# Antibody Fv variants against a Nannocystis MerR family transcriptional regulator

Target sequence: MSFPLTTEELAKMANLTVPTIREWRRLGLFVGIKTTKKGGSGGVRILWAASAADRVAEIVKLKGEGWGTDALREKFAAEARAWQNG

Starting Fv, numbered sequentially along each chain: VH: EVQLVQSGAEVKKPGSSVKVSCKASGGTSRYYTISWVRQAPGQGLEWMGVIFPVVDITNYAQKFQGRVTITADESTSTAYMELSSLRSEDTAVYYCARAKNFLMSFDSWGQGTLVTVSS VL: NFMLTQPHSVSESPGKTVTISCTRSSGSIGATFFQWYQQRPGSAPTTVIYEDKKRPSGVPDRFSGSIDSSSNSASLTISGLKTEDEADYYCQSGPGLTFKVVFGGGTKLTVL

Structure prediction before any mutation:
Amino acid sequence: MSFPLTTEELAKMANLTVPTIREWRRLGLFVGIKTTKKGGSGGVRILWAASAADRVAEIVKLKGEGWGTDALREKFAAEARAWQNG
Amino acid sequence: EVQLVQSGAEVKKPGSSVKVSCKASGGTSRYYTISWVRQAPGQGLEWMGVIFPVVDITNYAQKFQGRVTITADESTSTAYMELSSLRSEDTAVYYCARAKNFLMSFDSWGQGTLVTVSS
Amino acid sequence: NFMLTQPHSVSESPGKTVTISCTRSSGSIGATFFQWYQQRPGSAPTTVIYEDKKRPSGVPDRFSGSIDSSSNSASLTISGLKTEDEADYYCQSGPGLTFKVVFGGGTKLTVL
């Protein structure tokens, strides 16, 4: 599995801010999306699997349709459980 | 406003390869995708693959995996699609299409490049 | 993996309204954005609807897009039909896994 996206790139590609992506991660909206960490002189950075872009697109769409954070988290958690069982 | 200009029509023999170019002008963002979409005579649109040049991500439709290579040169704002082992059923108009982000809403289309594969 | 199914053809008279459907075969219609493209004979496609409902600059407001979760479909509606609307129309699902997209089979609109 490759991790080609920085948080800055993910945010920019979706026309969002880095704080927004970080907040969504904290709220559990990226459950099931793989990440890795890369260390350096500036500290640890998060790298995202390409599927993070698909998740961001879905979050943007569903929030625009009026979905709240709790509903989104439940949806993605259920999908992540189904993936593990299938 | 981004304009996409493709290379000219090509006539190819079966078994050979073709490389089509797609040059973009007028864009200011580096965060875009270029997809290649083909259309055989009388048929619908068929997505072949995509490149996101800034992060060097490519992905190909399963049907073309192993035969298609999509590349980009950011210095010339040009994307390329190369299709190898050509067959007569590869005769089609090949379009490049740009999305300004990874939502894959194509906001610009090239004029199309006719590739004819005949013996 | 899923398919997008469109009617092969639709027709309607000038001034009337037509709706072209695009039904997703598996998975929720709400998982991705949908786009609609118009293609006149001999020409490249052009975008008439993006992100489900948005119109690019220059596209008249008589073109509209909608999503219906109960039928698992997206729709393009064209009101006040004009003869220049005669074209092929394609729906397209936005990105699935790893930037992949799906096109519908296309619908030929005839304006009689």
């Amino acid at each position: 599995m490759s991790f080609p996206l920085t948080t800055e790139e993910l945010a920019k590609m979706a026309n969002l801010t880095v704080p927004t992506i970080r907040e969504w991660r904290r709220l559990g909206l990226f459950v099931g999306i793989k990440t890795t960490k890369k260390g350096g002189s500036g500290g640890v950075r998060i790298l995202w699997a390409a599927s993070a872009a698909d998740r961001v697109a879905e979050i943007v769409k569903l929030k625009g349709e009026g979905w709240g954070t709790d509903a989104l988290r439940e949806k993605f958690a259920a999908e992540a459980r189904a993936w593990q069982n299938g | 406003e981004v304009q996409l200009v493709q290379s000219g029509a090509e006539v190819k023999k079966p078994g050979s390869s073709v490389k089509v170019s797609c040059k973009a002008s007028g864009g200011t963002s580096r965060y875009y995708t270029i997809s290649w979409v083909r259309q055989a005579p009388g048929q619908g649109l068929e997505w072949m693959g995509v490149i996101f040049p800034v992060v060097d991500i490519t992905n190909y439709a399963q049907k073309f995996q192993g035969r298609v290579t999509i590349t980009a040169d950011e210095s010339t704002s040009t994307a390329y699609m190369e299709l190898s082992s050509l067959r007569s059923e590869d005769t089609a108009v090949y379009y490049c299409a740009r999305a300004k982000n990874f939502l894959m809403s194509f906001d610009s289309w090239g004029q199309g490049t006719l590739v004819t594969v005949s013996s | 993996n899923f398919m997008l199914t469109q009617p092969h053809s639709v027709s309607e008279s000038p001034g009337k309204t037509v709706t072209i459907s695009c039904t997703r075969s598996s998975g929720s219609i709400g998982a991705t954005f949908f786009q609609w493209y118009q293609q006149r004979p001999g020409s490249a496609p052009t975008t008439v609807i993006y992100e489900d409902k948005k119109r690019p600059s220059g596209v008249p407001d008589r073109f509209s897009g909608s999503i219906d979760s109960s039928s698992n479909s997206a729709s393009l509606t064209i009101s006040g039909l004009k003869t220049e609307d005669e074209a092929d129309y394609y729906c397209q699902s936005g990105p699935g896994l790893t930037f992949k997209v799906v096109f519908g089979g296309g619908t030929k609109l005839t304006v009689l």

All structures and binding effects described here were computed, and none was measured.

## VL F33Q/F99N

With VL F33Q/F99N, the Fv was predicted to bind less well than the starting design, which remained the baseline. VL F33 had rested against target V60 and K61, and VL F99 against target M13 and A53. The variant could not be placed reliably, but polar amides probably suited these largely nonpolar patches less well than the rings did.

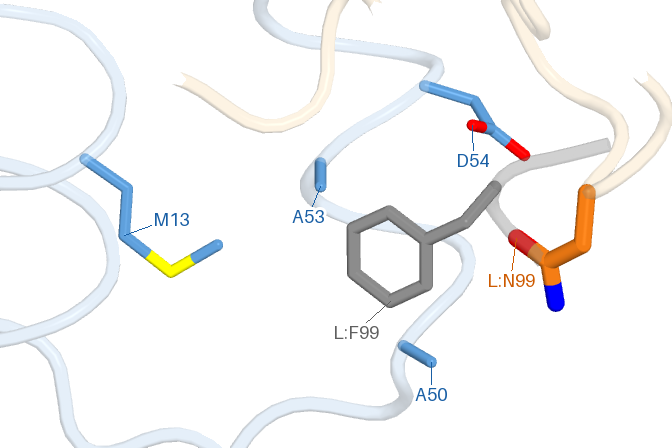
VL F99N overlaid on the baseline pose, with the old side chain gray, the new one orange and target M13, A50, A53 and D54 blue. Dashes in these pictures mark polar contacts in a single prediction; the discussion ignores those that don't recur across predictions.

## VH V55G and VL F34Y

The variant bearing VH V55G and VL F34Y underperformed the baseline in the predictions. VH V55 had contacted target L5 and E9, while VL F34 only grazed target K61. No dependable complex emerged. Glycine may have cost side-chain contact and loosened CDR-H2, although either mutation could have been responsible.

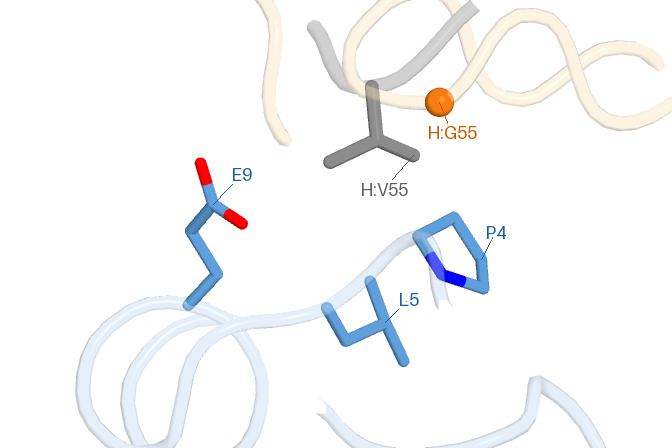
VH V55G beside target P4, L5 and E9.

## VH Y31F/V55I

Checked in silico, VH Y31F/V55I looked like a downgrade. VH Y31 had lain against target K12 and now lost its hydroxyl, while VH V55, beside target L5 and E9, grew by one carbon. The variant's placement was uncertain, so contacts could not explain the cost of such conservative changes.

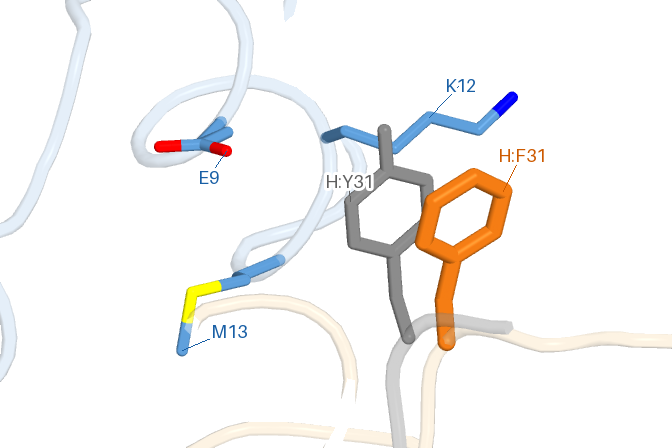
VH Y31F overlaid on the baseline pose, with target E9, K12 and M13.

## VH Y31F/V55Y

VH Y31F/V55Y left the baseline as the better predicted binder. The same hydroxyl was removed near target K12, and a bulky ring replaced the valine next to target L5 and E9. Again, no reliable binding mode was found. Both smaller and larger residues at VH 55 had now accompanied losses, always alongside another mutation.

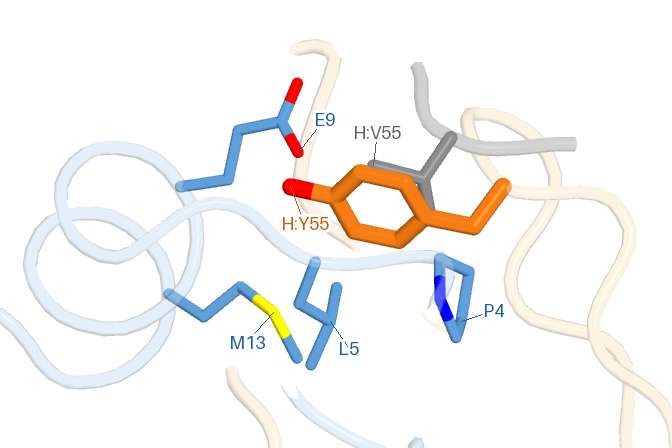
VH V55Y near target P4, L5, E9 and M13.

## VL A31Y/F33D

The Fv carrying VL A31Y/F33D fell short of the baseline in modelled binding. In CDR-L1, VL A31 had brushed target E58, and VL F33 had covered target V60 and K61. The new geometry was unresolved. Aspartate can pair with lysine, but it was plausibly a poor substitute for a ring against valine and the lysine's hydrocarbon stem.

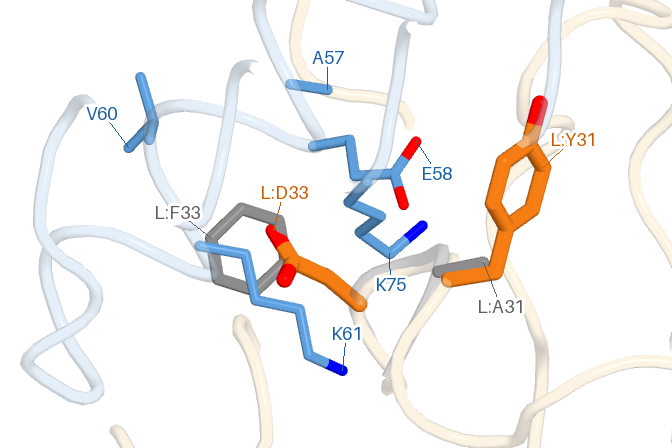
VL A31Y/F33D overlaid on the baseline pose, with target A57, E58, V60, K61 and K75.

## VL A31S/G96N

By computation, VL A31S/G96N looked like an upgrade, and it became the baseline. VL S31 kept the alanine's marginal contact with target E58 and also grazed target K61. VL N96 made no persistent contact, whereas the glycine had skimmed target D54. These small differences did not explain the gain or show which mutation mattered.

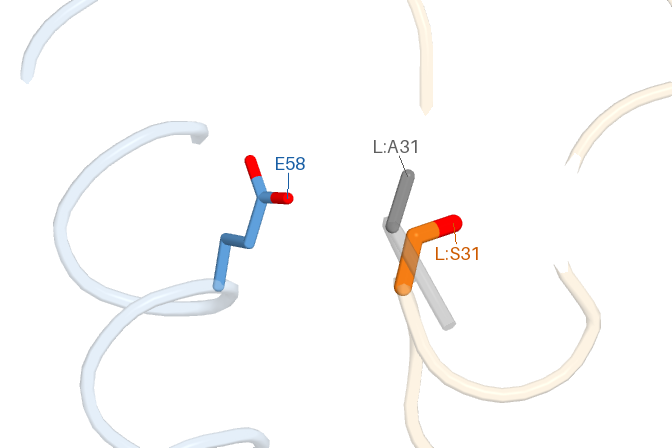
VL A31S next to target E58.

## VH V54F and VL N96G

With VH V54F and the reversion VL N96G, the Fv was expected to bind far less well than the baseline. VH V54 had only brushed target E9, and VL N96 had no lasting target partner. The variant gave no trustworthy complex. A large ring may have fitted badly beside the glutamate, or the asparagine may have been supporting CDR-L3.

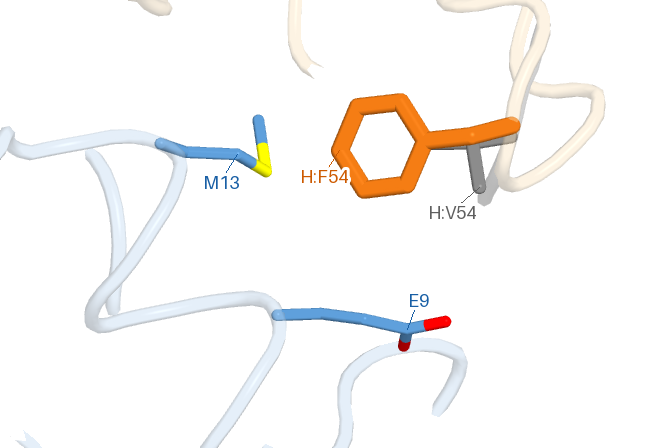
VH V54F beside target E9 and M13.

## VL S31A/T98S

The variant with VL S31A/T98S was predicted to underperform the baseline. VL A31 stayed near target E58 but lost the faint contact with target K61. VL S98 kept the backbone hydrogen bond to target D54 but lacked the threonine's packing against target A50. This suggested a role for the threonine's methyl group, although the reversion may also have contributed.

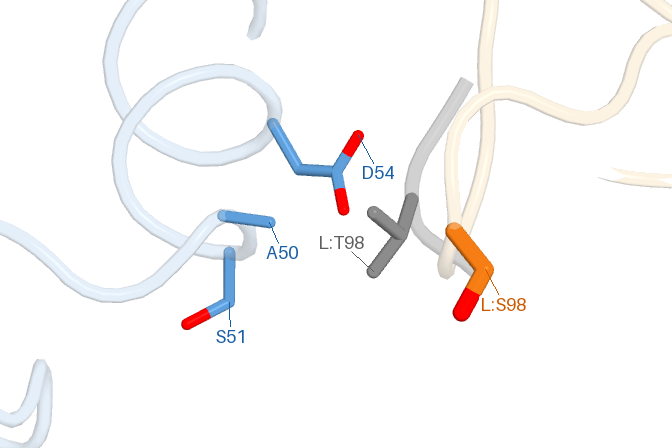
VL T98S with target A50, S51 and D54.

## VH Y31V and VL F33M

In silico, VH Y31V with VL F33M looked like a large downgrade. In the baseline, VH Y31 lay against target K12 and M13, and VL F33 against target V60 and K61. The variant could not be positioned with confidence. Both replacements were hydrophobic, so the loss hinted that at least one site needed a broad, flat ring.

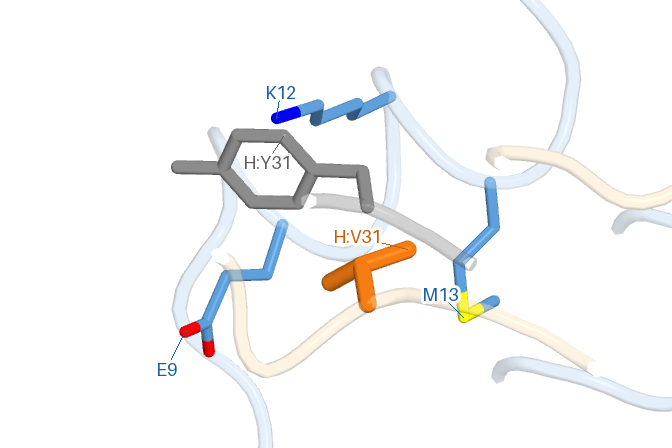
VH Y31V near target E9, K12 and M13.

## VH N101W and VL T32E

VH N101W with VL T32E left the baseline as by far the better predicted binder. VH N101 had skimmed target M13, A14 and N15, and VL T32 had formed a backbone hydrogen bond to target K61. The new contacts were undetermined. Tryptophan may have crowded CDR-H3, while glutamate may have been repelled by the acidic residues around target K61.

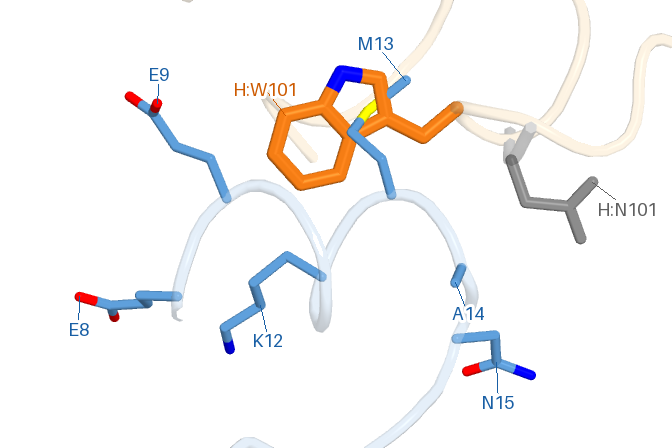
VH N101W overlaid on the baseline pose, with target E8, E9, K12, M13, A14 and N15.

## VL T32S/L97G

The Fv bearing VL T32S/L97G outperformed the baseline in the predictions and replaced it. VL S32 preserved the backbone hydrogen bond to target K61. VL G97 formed a backbone hydrogen bond to target D54, which the leucine had hardly reached. Elsewhere, VL P95 settled against target A57, and VH V55 lost its packing with target L5. Glycine's flexibility may have let CDR-L3 fit the target helix more closely, though neither mutation was tested alone.

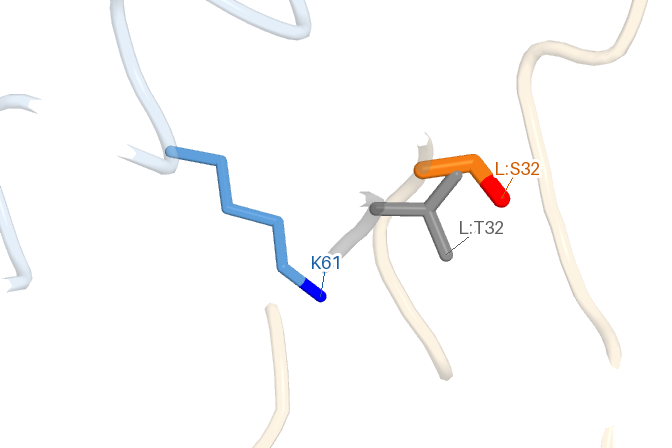
VL T32S beside target K61.

## VH F102L/L103F

Checked by computation, the CDR-H3 swap VH F102L/L103F looked like an upgrade and was carried forward. VH L102 retained the backbone-to-backbone hydrogen bond with target M13 and the packing against target M13 and A53. It gave up target L10 but added target A14, V56 and A57.

VH F103 extended the leucine's contact with target A57 to target A14 and V60, and VL F33 also gained target A57. Alanines leave room on a helix face for large nonpolar partners, and the swapped pair appeared to fill that room better.

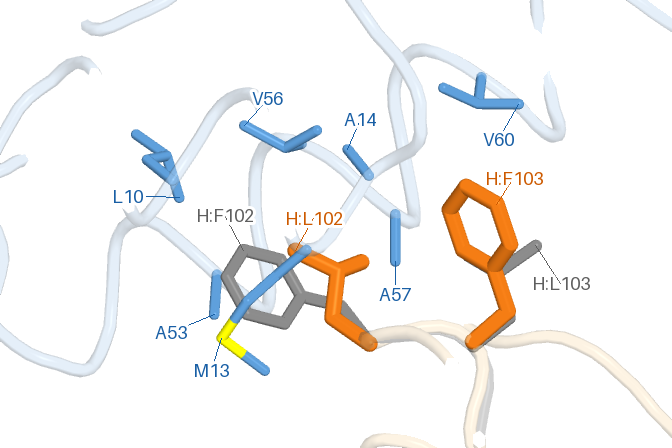
VH F102L/L103F among target L10, M13, A14, A53, V56, A57 and V60.

## VH N101G and VL T98S

With VH N101G and VL T98S, predicted binding fell far below the baseline. VH 101 grazed target M13 both before and after, while VL S98 again kept the bond to target D54 and lost target A50. VH F103 lost target A14 and VL F33 lost target A57, although VH V55 gained target L5 and E9. Glycine may have loosened CDR-H3, compounding the loss of the threonine's methyl.

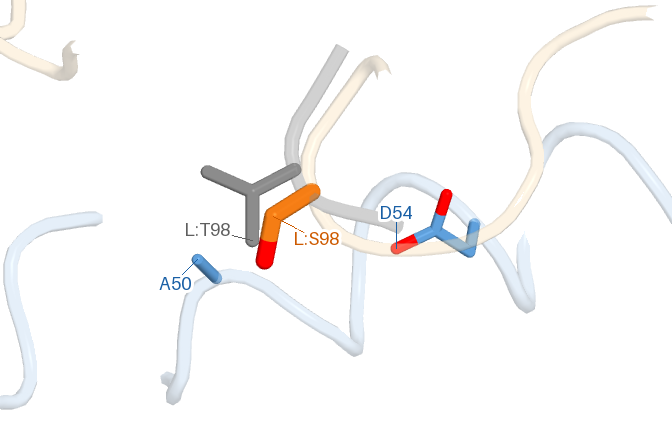
VL T98S near target A50 and D54.

## VL N96G/T98S

The variant carrying VL N96G/T98S trailed the baseline in computed binding. VL 96 made only glancing contact with target D54 as either residue. VL S98 held its backbone hydrogen bond to target D54 but once more lost target A50, a plausible cost shared by every variant with this mutation. VL F33 also lost target A57, while VH V55 gained target E9.

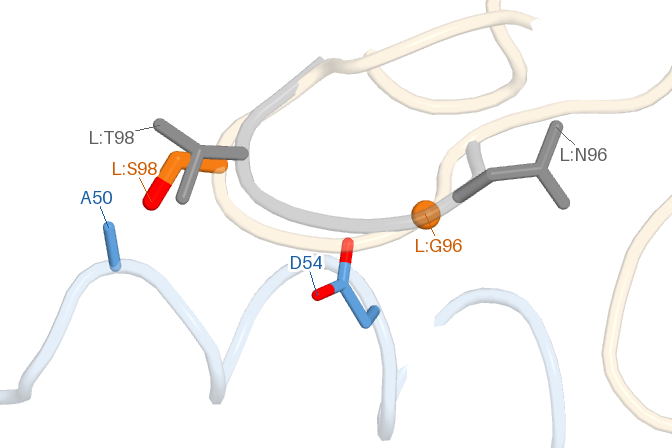
VL N96G/T98S with target A50 and D54.

## VH F52Y and VL G94S

In the models, VH F52Y with VL G94S looked like a severe downgrade. VH F52 had rested against target M13, whereas VL G94 had no consistent target contact. No reliable complex was obtained. A hydroxyl beside the methionine may have been unfavorable, or a side chain at VL 94 may have distorted CDR-L3.

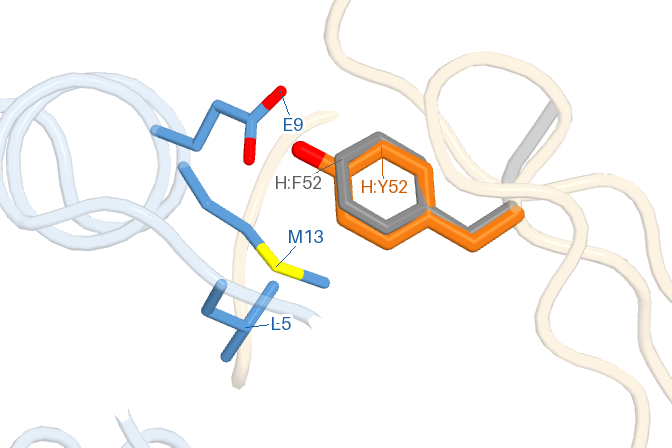
VH F52Y beside target L5, E9 and M13.

## VH F52Y and VL P95G

VH F52Y with VL P95G left the baseline ahead in predicted binding. VH Y52 still lay against target M13, but VL G95 lost the proline's contacts with target D54 and A57. VL T98 gained a hydrogen bond to target D54, while VH L102 lost its backbone bond with target M13, VH F103 lost target A14 and VL F33 lost target A57. The rigid proline may have helped seat neighboring loops, though the tyrosine could have shared the blame.

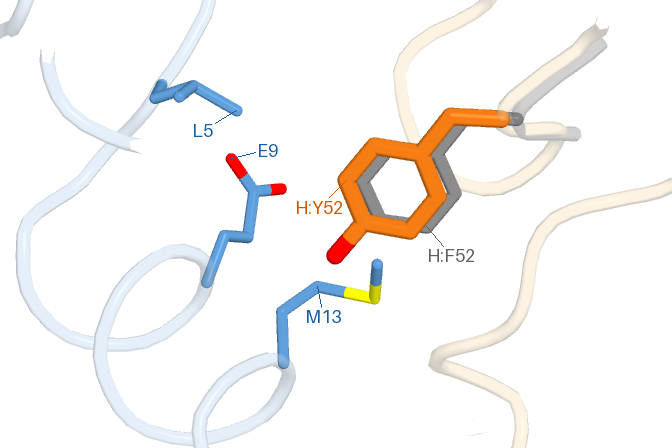
VH F52Y with target L5, E9 and M13.

## VL F34K/F99Y

The Fv bearing VL F34K/F99Y was predicted to underperform the baseline by a wide margin. VL K34 lost the phenylalanine's faint contact with target K61, while VL Y99 stayed against target A53. VL S32 lost its bond to target K61 and VL F33 lost target A57 and V60, although VH V55 gained target L5. The losses clustered in CDR-L1, suggesting that a positive charge near target K61 had disturbed that loop, but the tyrosine's effect was not isolated.

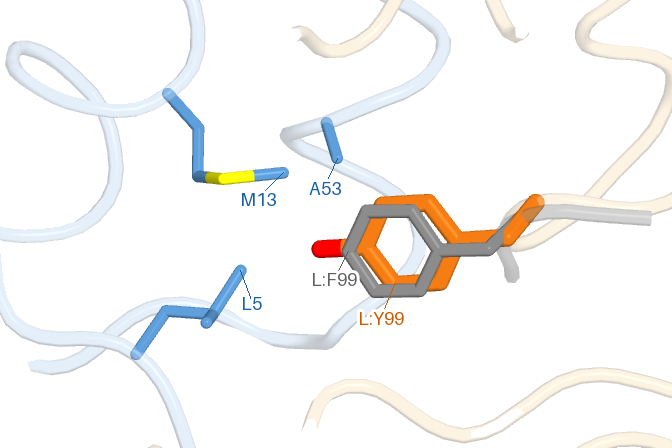
VL F99Y near target L5, M13 and A53.

## VH F102L/L103F and VL A31S/T32S/G96N/L97G

The best design combined these mutations and was predicted to bind far better than the starting Fv. Its interface was modelled with moderate confidence.

Final Fv: VH: EVQLVQSGAEVKKPGSSVKVSCKASGGTSRYYTISWVRQAPGQGLEWMGVIFPVVDITNYAQKFQGRVTITADESTSTAYMELSSLRSEDTAVYYCARAKNLFMSFDSWGQGTLVTVSS VL: NFMLTQPHSVSESPGKTVTISCTRSSGSIGSSFFQWYQQRPGSAPTTVIYEDKKRPSGVPDRFSGSIDSSSNSASLTISGLKTEDEADYYCQSGPNGTFKVVFGGGTKLTVL

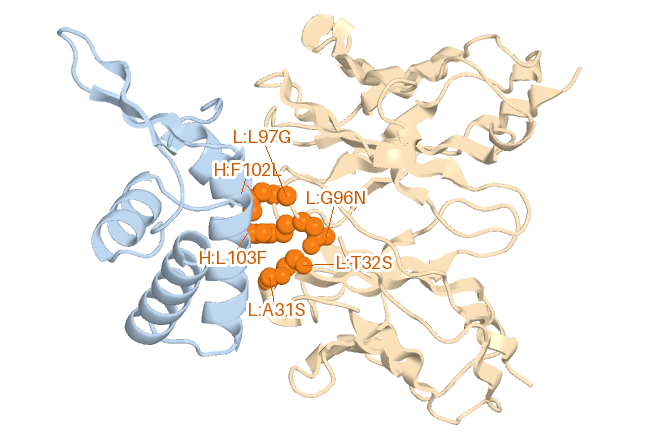
The final complex, with the target pale blue, the binder pale orange and side chains that differ from the start as orange spheres.

## What the predictions favored

The predictions favored nonpolar side chains over the helical surface formed by target M13, A14, A53, V56, A57 and V60. Leucine at VH 102 and phenylalanine at VH 103 suited its center better than the reverse order. The rings of VH Y31, VH F52, VL F33 and VL F99 surrounded them, with VH I57 against target P4.

Target D54 and K61 served as polar anchors. The favored CDR-L3 had proline at VL 95 for packing, glycine at VL 97 and threonine at VL 98 for backbone hydrogen bonds to target D54, and the threonine also against target A50. Target K61 formed a backbone hydrogen bond with the small VL S32 and a salt bridge with VL D52, although that aspartate also lay near the like-charged target E65. VL S31 and N96 were favored together, without a clear structural reason.

Because mutations came in pairs, individual preferences remained inferences. The predictions argued against replacing the surrounding rings with polar or aliphatic residues, adding or removing their hydroxyls, and trimming VL P95 or T98. They also disfavored variants with new charges in CDR-L1, added bulk at VH 54, 55 or 101, or glycine at VH 55 or 101.